# Shaping a nanobody against S-adenosylmethionine decarboxylase

A tryptophan, bulky and aromatic, marks the chosen site on S-adenosylmethionine decarboxylase proenzyme. It sits in a strand beside a helix rich in charged residues, and the binder is a nanobody whose three CDR loops span both elements. All structures and binding effects described here come from computation, not measurement.

Target sequence: MKKVLGEHLIIELYNCDPKILNNKDEIETILKKAAVESGSTVVGSVSHKFSPQGVSVATLIAESHLAIHTWPEHRYAAVDIFTCGDEADPSEAYRYIKDALKAEGWYVREMQRGLHSIQSDRLYLKL

Starting nanobody: QVQLVESGGSLVQPGGSLRLSCAASGRTKRIVTMGWFRQAPGKEREFVAAIFWLSGSTNYADSAKGRFTLSRDNTKNTVYLQMNSLKPDDTAVYYCAADTVDGSEGRLYNLRYWGQGTQVTVSS

Structure prediction before any mutation:
């Protein structure tokens, strides 16, 4: 049996509000609040706004991290949420972010992270 | 799992008003959006209105703007569709729909959970 150490959500958000997507301070606030909604403790955050548009934020939590990259010109955000332990619920962070960006389409892939069976878990990277 | 029950569908005269309601039960704390769709005889189902559950932000189809108002009861898992200035073209079965955070994909215009529908008839 695999031992799961963390849960990683890889998230696509489509047709979001482009004014929100291009607002660095608002995006950073959204991620901090999303972390709190997941039951996580925010440790720190860094953010950057690109020219001519687009925002990146990484929020460090006691249980791992949240990150977002936005493309206002495509009304699109790429989000990842990684949580460790049994107490945090990354789906609540995802729920908060989706609502706050007013996303009209979404796709989520979940990856369980941890100790995989050696015999069943061989990865070959293909470019 | 979310279960949805619509009510309020009726026969009304053109120019009249109706208020539809939709009550959600089950795992309602997981809801991310709720809305209304309609299907007229011989036509495809179409989006009418939806609400983003946490923020309360609303989205309306062009055919509904200015005439229909979507609202929610903050103390219940219920949404209401107030329909004013009804026209014969509004005759349809109206469906409540919802989505939750548990799905791997979704769109505002194609939600996962559906009610049984309530008939609205506007007689000309």
């Amino acid at each position: 049996m695999k031992k799961v150490l963390g849960e990683h959500l890889i998230i696509e958000l489509y047709n979001c509000d482009p004014k929100i997507l291009n607002n660095k301070d608002e995006i950073e606030t959204i991620l901090k609040k999303a972390a709190v909604e997941s039951g996580s403790t925010v440790v720190g955050s860094v953010s950057h706004k690109f020219s001519p548009q687009g925002v990146s934020v990484a929020t460090l939590i006691a249980e791992s991290h949240l990150a977002i990259h936005t493309w206002p010109e495509h009304r699109y955000a790429a989000v990842d949420i990684f949580t460790c332990g049994d107490e945090a619920d990354p789906s609540e962070a995802y729920r908060y972010i989706k609502d706050a960006l007013k996303a009209e389409g979404w796709y989520v892939r979940e990856m369980q992270r941890g100790l995989h069976s050696i015999q069943s878990d061989r990865l070959y990277l293909k470019l | 799992q979310v279960q949805l029950v619509e009510s309020g569908g009726s026969l009304v005269q053109p120019g009249g008003s109706l208020r539809l309601s939709c009550a959600a039960s089950g795992r309602t704390k997981r809801i991310v959006t709720m809305g209304w769709f309609r299907q007229a005889p011989g036509k495809e189902r179409e989006f009418v209105a939806a609400i983003f559950w946490l923020s309360g932000s609303t989205n309306y189809a062009d055919s509904a703007k200015g005439r229909f108002t979507l609202s929610r009861d903050n103390t219940k898992n219920t949404v209401y569709l107030q329909m004013n200035s009804l026209k014969p073209d509004d005759t349809a079965v109206y469906y409540c729909a919802a989505d939750t955070v548990d799905g791997s994909e979704g769109r505002l215009y194609n939600l996962r959970y559906w009610g049984q529908g309530t008939q609205v008839t506007v007689s000309s």

Numbering is sequential along each chain, without an antibody scheme. Substitutions always belong to the binder, and each variant is compared with the working design, the best so far.

## L54E and D99S

The pair L54E and D99S is predicted to weaken binding greatly, leaving no reliable pose. In the starting design, binder L54 in CDR2 rests against target R95, Y96 and D99, while the binder's own D99, in CDR3, lies against target W106. Glutamate may bring an unwelcome charge near the target aspartate, and serine may cover less of the tryptophan, but their effects cannot be separated.

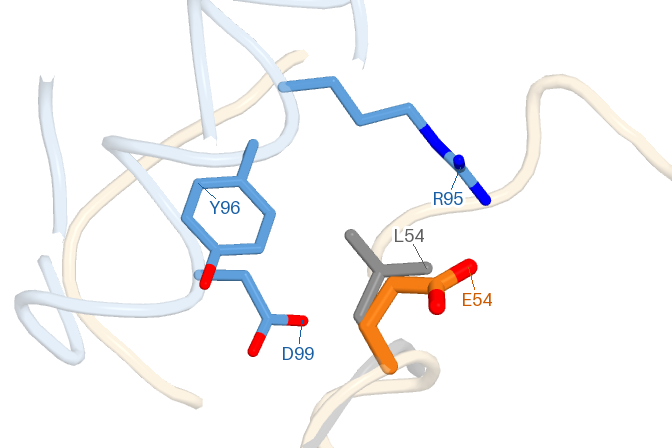
L54E laid onto the earlier pose, with the old side chain gray, the new one orange and target R95, Y96 and D99 blue. In every panel, a dashed line is a polar contact in that particular model; the description keeps to bonds found in a majority of the models.

## I31F, F52L, L54F and R107L

Combining I31F, F52L, L54F and R107L gives a far poorer predicted binder, with uncertain placement. Binder I31 in CDR1 makes a backbone hydrogen bond to target R95, F52 in CDR2 covers target K102 and A103, and R107 in CDR3 only grazes the strand. These changes, including the enlargement of L54, all introduce hydrophobic residues, so shape may matter as much as hydrophobicity.

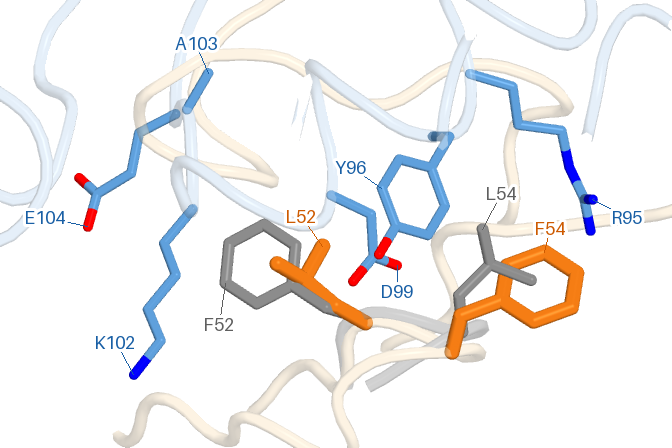
L54F and F52L on the earlier pose, with target R95, Y96, D99 and K102 to E104.

## V32T, V101T, G106K and L108I

Together, V32T, V101T, G106K and L108I are computed to be highly unfavorable, and no dependable complex emerges. Binder V32 and V101 nestle against the helix around target R95, where threonine would put hydroxyls in place of methyl groups. Binder G106 and L108 form backbone hydrogen bonds with target W106 and E104, respectively. Lysine might crowd this pairing, although no single culprit is identified.

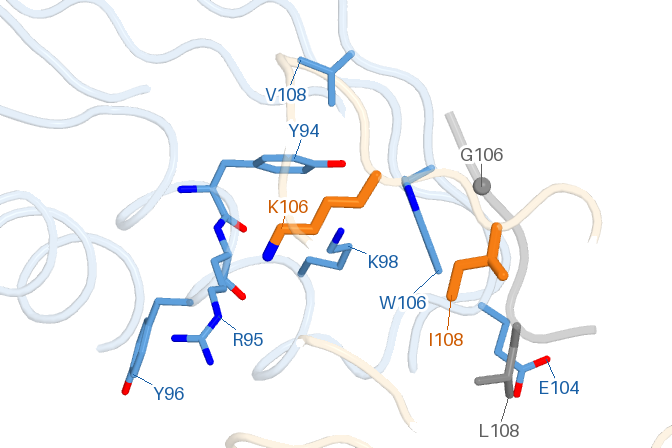
L108I and G106K on the earlier pose, with target Y94 to Y96, K98, E104, W106 and V108.

## V32D and S104E

With V32D and S104E, the nanobody is predicted to bind much more weakly and has no settled position. Binder V32 in CDR1 touches target R95 and K98, and S104 in CDR3 pairs its backbone with target V108. Aspartate looks complementary to those basic residues, but their long hydrocarbon stems may prefer a nonpolar neighbor. The glutamate could also be responsible.

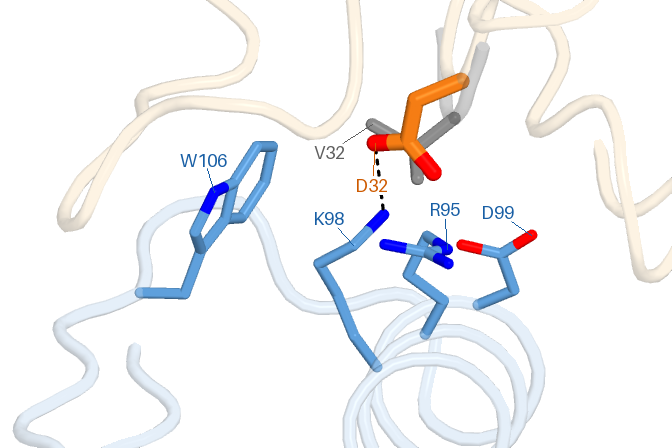
V32D with target R95, K98, D99 and W106.

## S57R, T100L, E105I and R107F

The set S57R, T100L, E105I and R107F is predicted to be severely damaging, with no trustworthy pose. Binder E105 in CDR3 leans on target Y107, whereas the other positions make little or no contact. Arginine at CDR2 position 57 could repel nearby target K102, and the hydrophobic replacements could reshape CDR3.

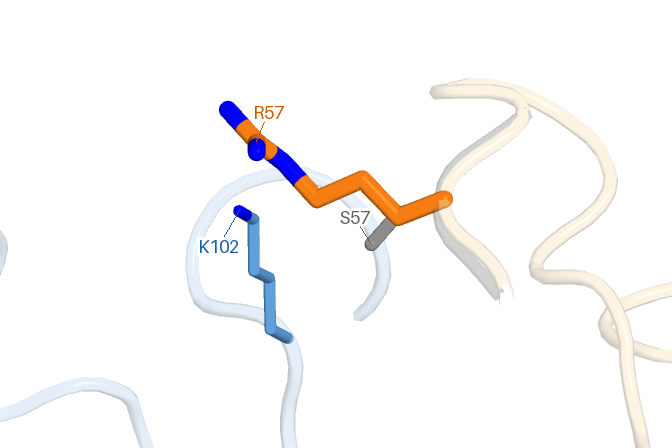
S57R on the earlier pose, with target K102.

## R30Y and G106N

Predicted binding weakens sharply with R30Y and G106N, and the placement becomes doubtful. Binder R30 in CDR1 forms salt bridges with target D89 and E92 and a hydrogen bond with S91. Tyrosine cannot supply that charge, while asparagine may hinder the backbone pairing that binder G106 makes.

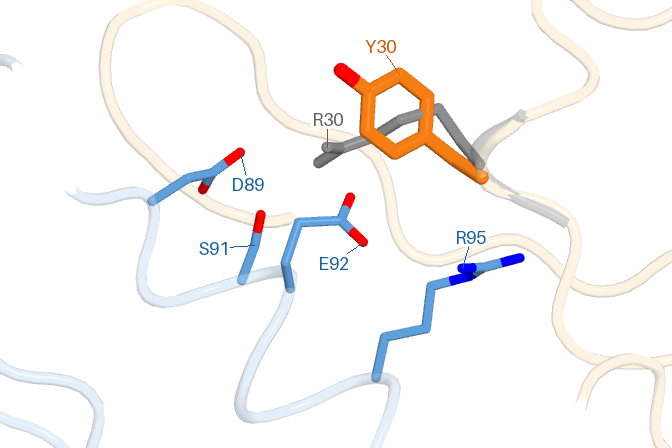
R30Y on the earlier pose, with target D89, S91, E92 and R95.

## Y109D

Y109D is predicted to strengthen binding. Binder Y109 in CDR3 lies against target E104 and hydrogen-bonds to it, whereas the aspartate makes no lasting contact. The contacts therefore do not explain the gain. This variant becomes the working design.

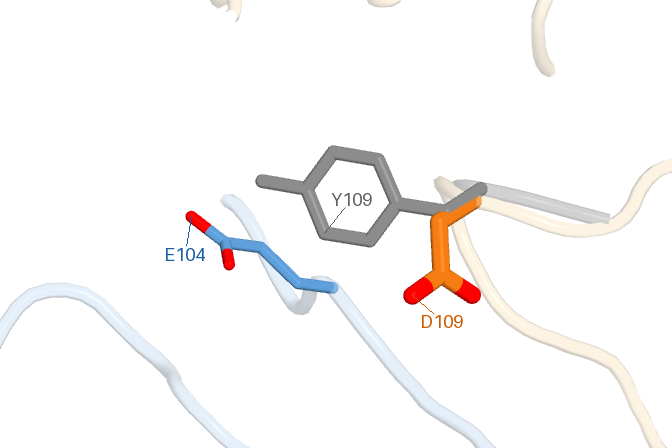
Y109D with target E104.

## E105Q

E105Q is predicted to be tolerated, with essentially no change. Glutamine rests against target Y107 just as glutamate does, suggesting that this contact does not require a negative charge. The working design keeps E105.

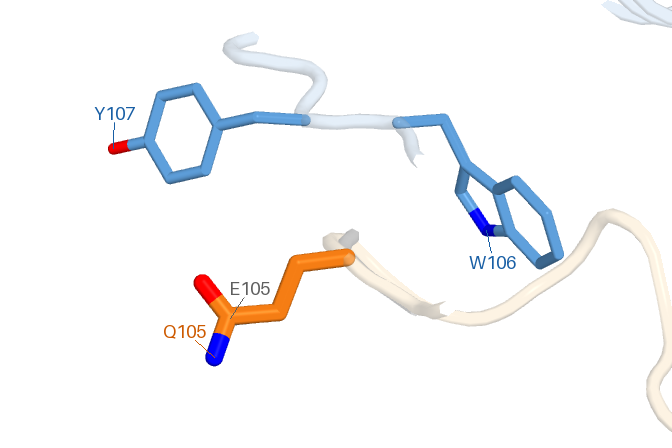
E105Q with target W106 and Y107.

## R30S

R30S alone makes a much poorer predicted binder, with no credible pose. In the working design, binder R30 forms a salt bridge with target E92, and serine is both short and uncharged. Like the earlier tyrosine variant, this suggests that the acidic end of the helix needs a positive partner.

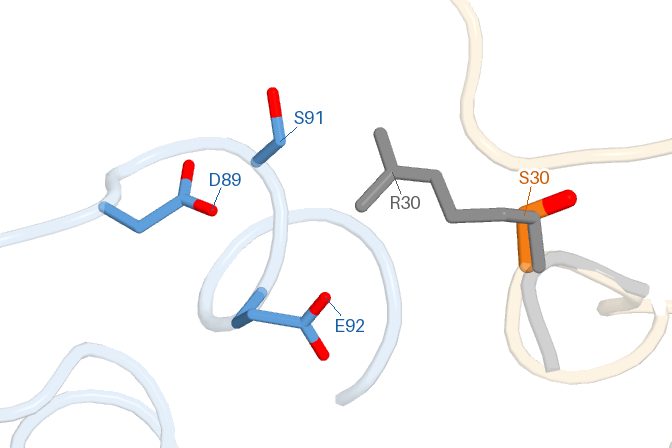
R30S with target D89, S91 and E92.

## V32I and S104T

V32I with S104T is computed to be strongly favorable. In the working design, binder V32 touches only target R95; isoleucine also reaches K98 and W106. Threonine preserves the backbone bond to target V108. Fuller nonpolar packing is a plausible explanation, consistent with the losses in variants carrying polar residues at position 32, though neither substitution is isolated. Both enter the working design.

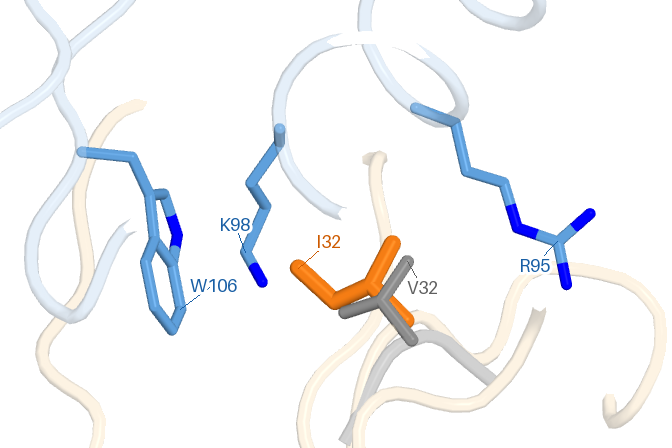
V32I with target R95, K98 and W106.

## D109Y

The reversal D109Y is predicted to weaken binding drastically, and the pose becomes unreliable. Binder D109 has no persistent target contact to lose, so the contacts offer no explanation. The working design retains aspartate.

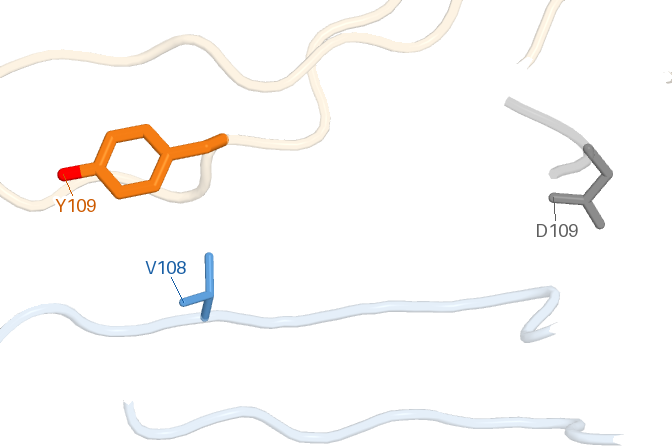
D109Y on the earlier pose, with target V108.

## D99Y and L108I

Pairing D99Y with L108I is predicted to be very damaging, leaving the complex poorly defined. Binder D99 sits against target W106, and L108 against target E104. Tyrosine may be too large for the space beside the tryptophan, but the isoleucine's contribution is unresolved.

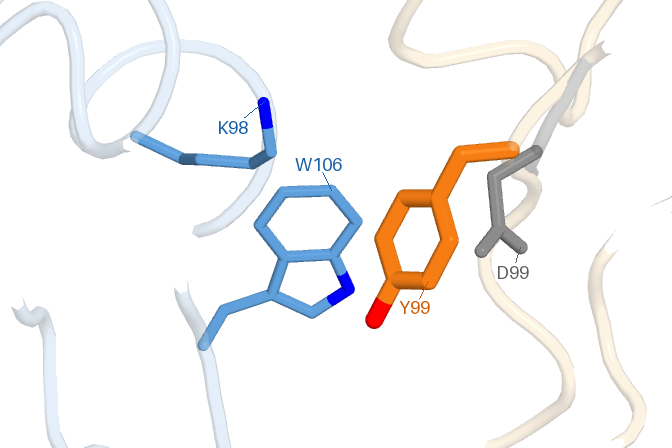
D99Y on the earlier pose, with target K98 and W106.

## F52L, V101A, T104V and G106L

A variant carrying F52L, V101A, T104V and G106L is predicted to bind far more weakly, without a convincing pose. The smaller residues at binder positions 52 and 101 may loosen packing against target K102 and A103 and against S91, Y94 and R95, respectively. The other changes alter residues that pair with the target strand. Every variant replacing binder G106 fares badly, though always with accompanying substitutions.

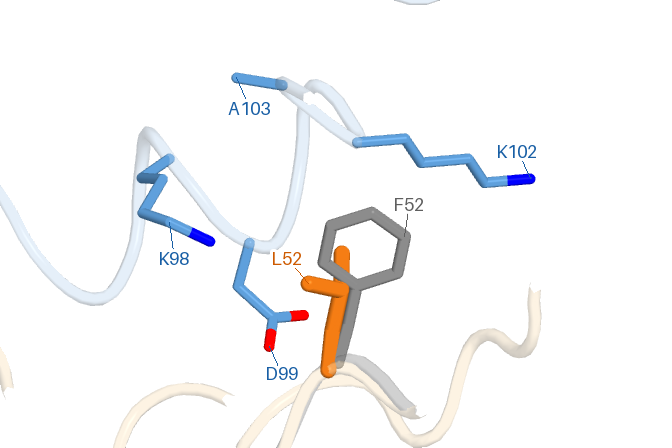
F52L on the earlier pose, with target K98, D99, K102 and A103.

## T33V, R107S, L108I and D109Y

The combination T33V, R107S, L108I and D109Y is predicted to be advantageous. Binder I108 keeps leucine's contacts with target E104 and adds packing against W106, while Y109 regains its hydrogen bond and packing with E104. Binder positions 33 and 107 still only brush the target. Since L108I and D109Y each appear in earlier losses, their effects probably depend on neighboring residues. All four enter the working design.

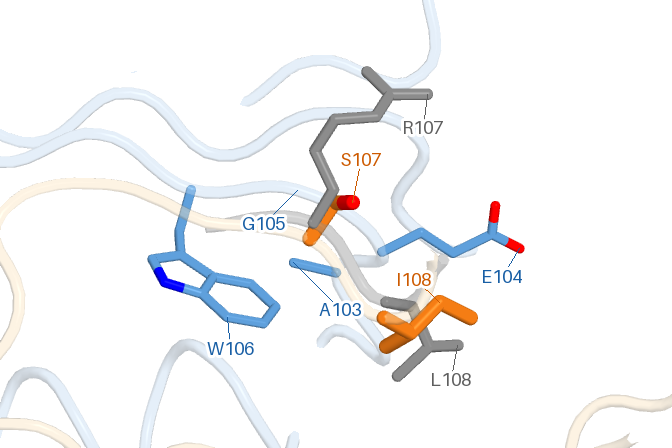
L108I and R107S with target A103 to W106.

## S107R and I108L

Reverting through S107R and I108L is computed to be deeply unfavorable, with no secure placement. Binder S107 contributes little contact, but I108 touches both target E104 and W106. The serine, the isoleucine or both appear to help the design accommodate Y109. The working design is unchanged.

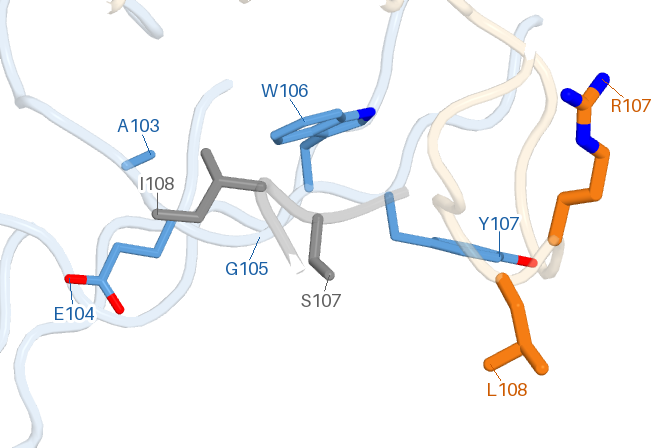
I108L and S107R on the earlier pose, with target A103 to Y107.

## The resulting design

The best design carries V32I, T33V, S104T, R107S and L108I, with position 109 back at tyrosine. It is a far better predicted binder than the start, and its interface is modelled with confidence.

Final nanobody: QVQLVESGGSLVQPGGSLRLSCAASGRTKRIIVMGWFRQAPGKEREFVAAIFWLSGSTNYADSAKGRFTLSRDNTKNTVYLQMNSLKPDDTAVYYCAADTVDGTEGSIYNLRYWGQGTQVTVSS

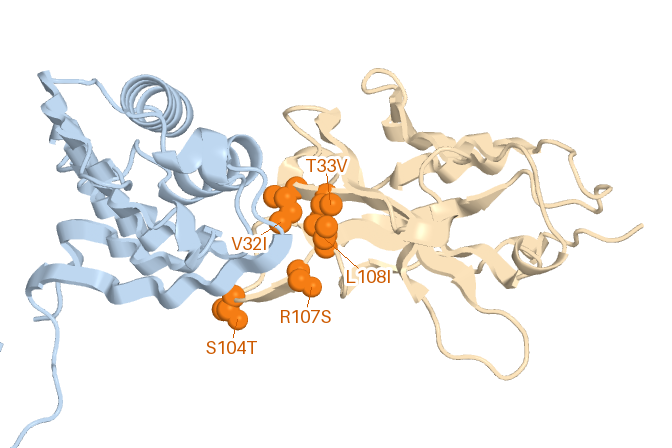
The final complex, with the target pale blue, the binder pale orange and side chains that differ from the start as orange spheres.

## What the target asks of a binder

Along the helix and adjoining loops, the predictions favor a positive binder R30 facing target D89 and E92, and nonpolar side chains at binder positions 32, 52, 54 and 101. Isoleucine at 32 links the helix to target W106, while binder residues 53 to 55 hydrogen-bond to target D99.

Along the strand, they favor backbone pairing through binder T104, G106 and I108, with binder D99 beside the tryptophan. Binder position 105 accepts glutamate or glutamine, and Y109 is favored in the company of S107 and I108.

The clearest predicted hazard is losing R30. Variants with polar residues at 32 or 101, a side chain at 106, or replacements at 52, 54 or 99 also fare poorly, although those warnings rest on combined substitutions.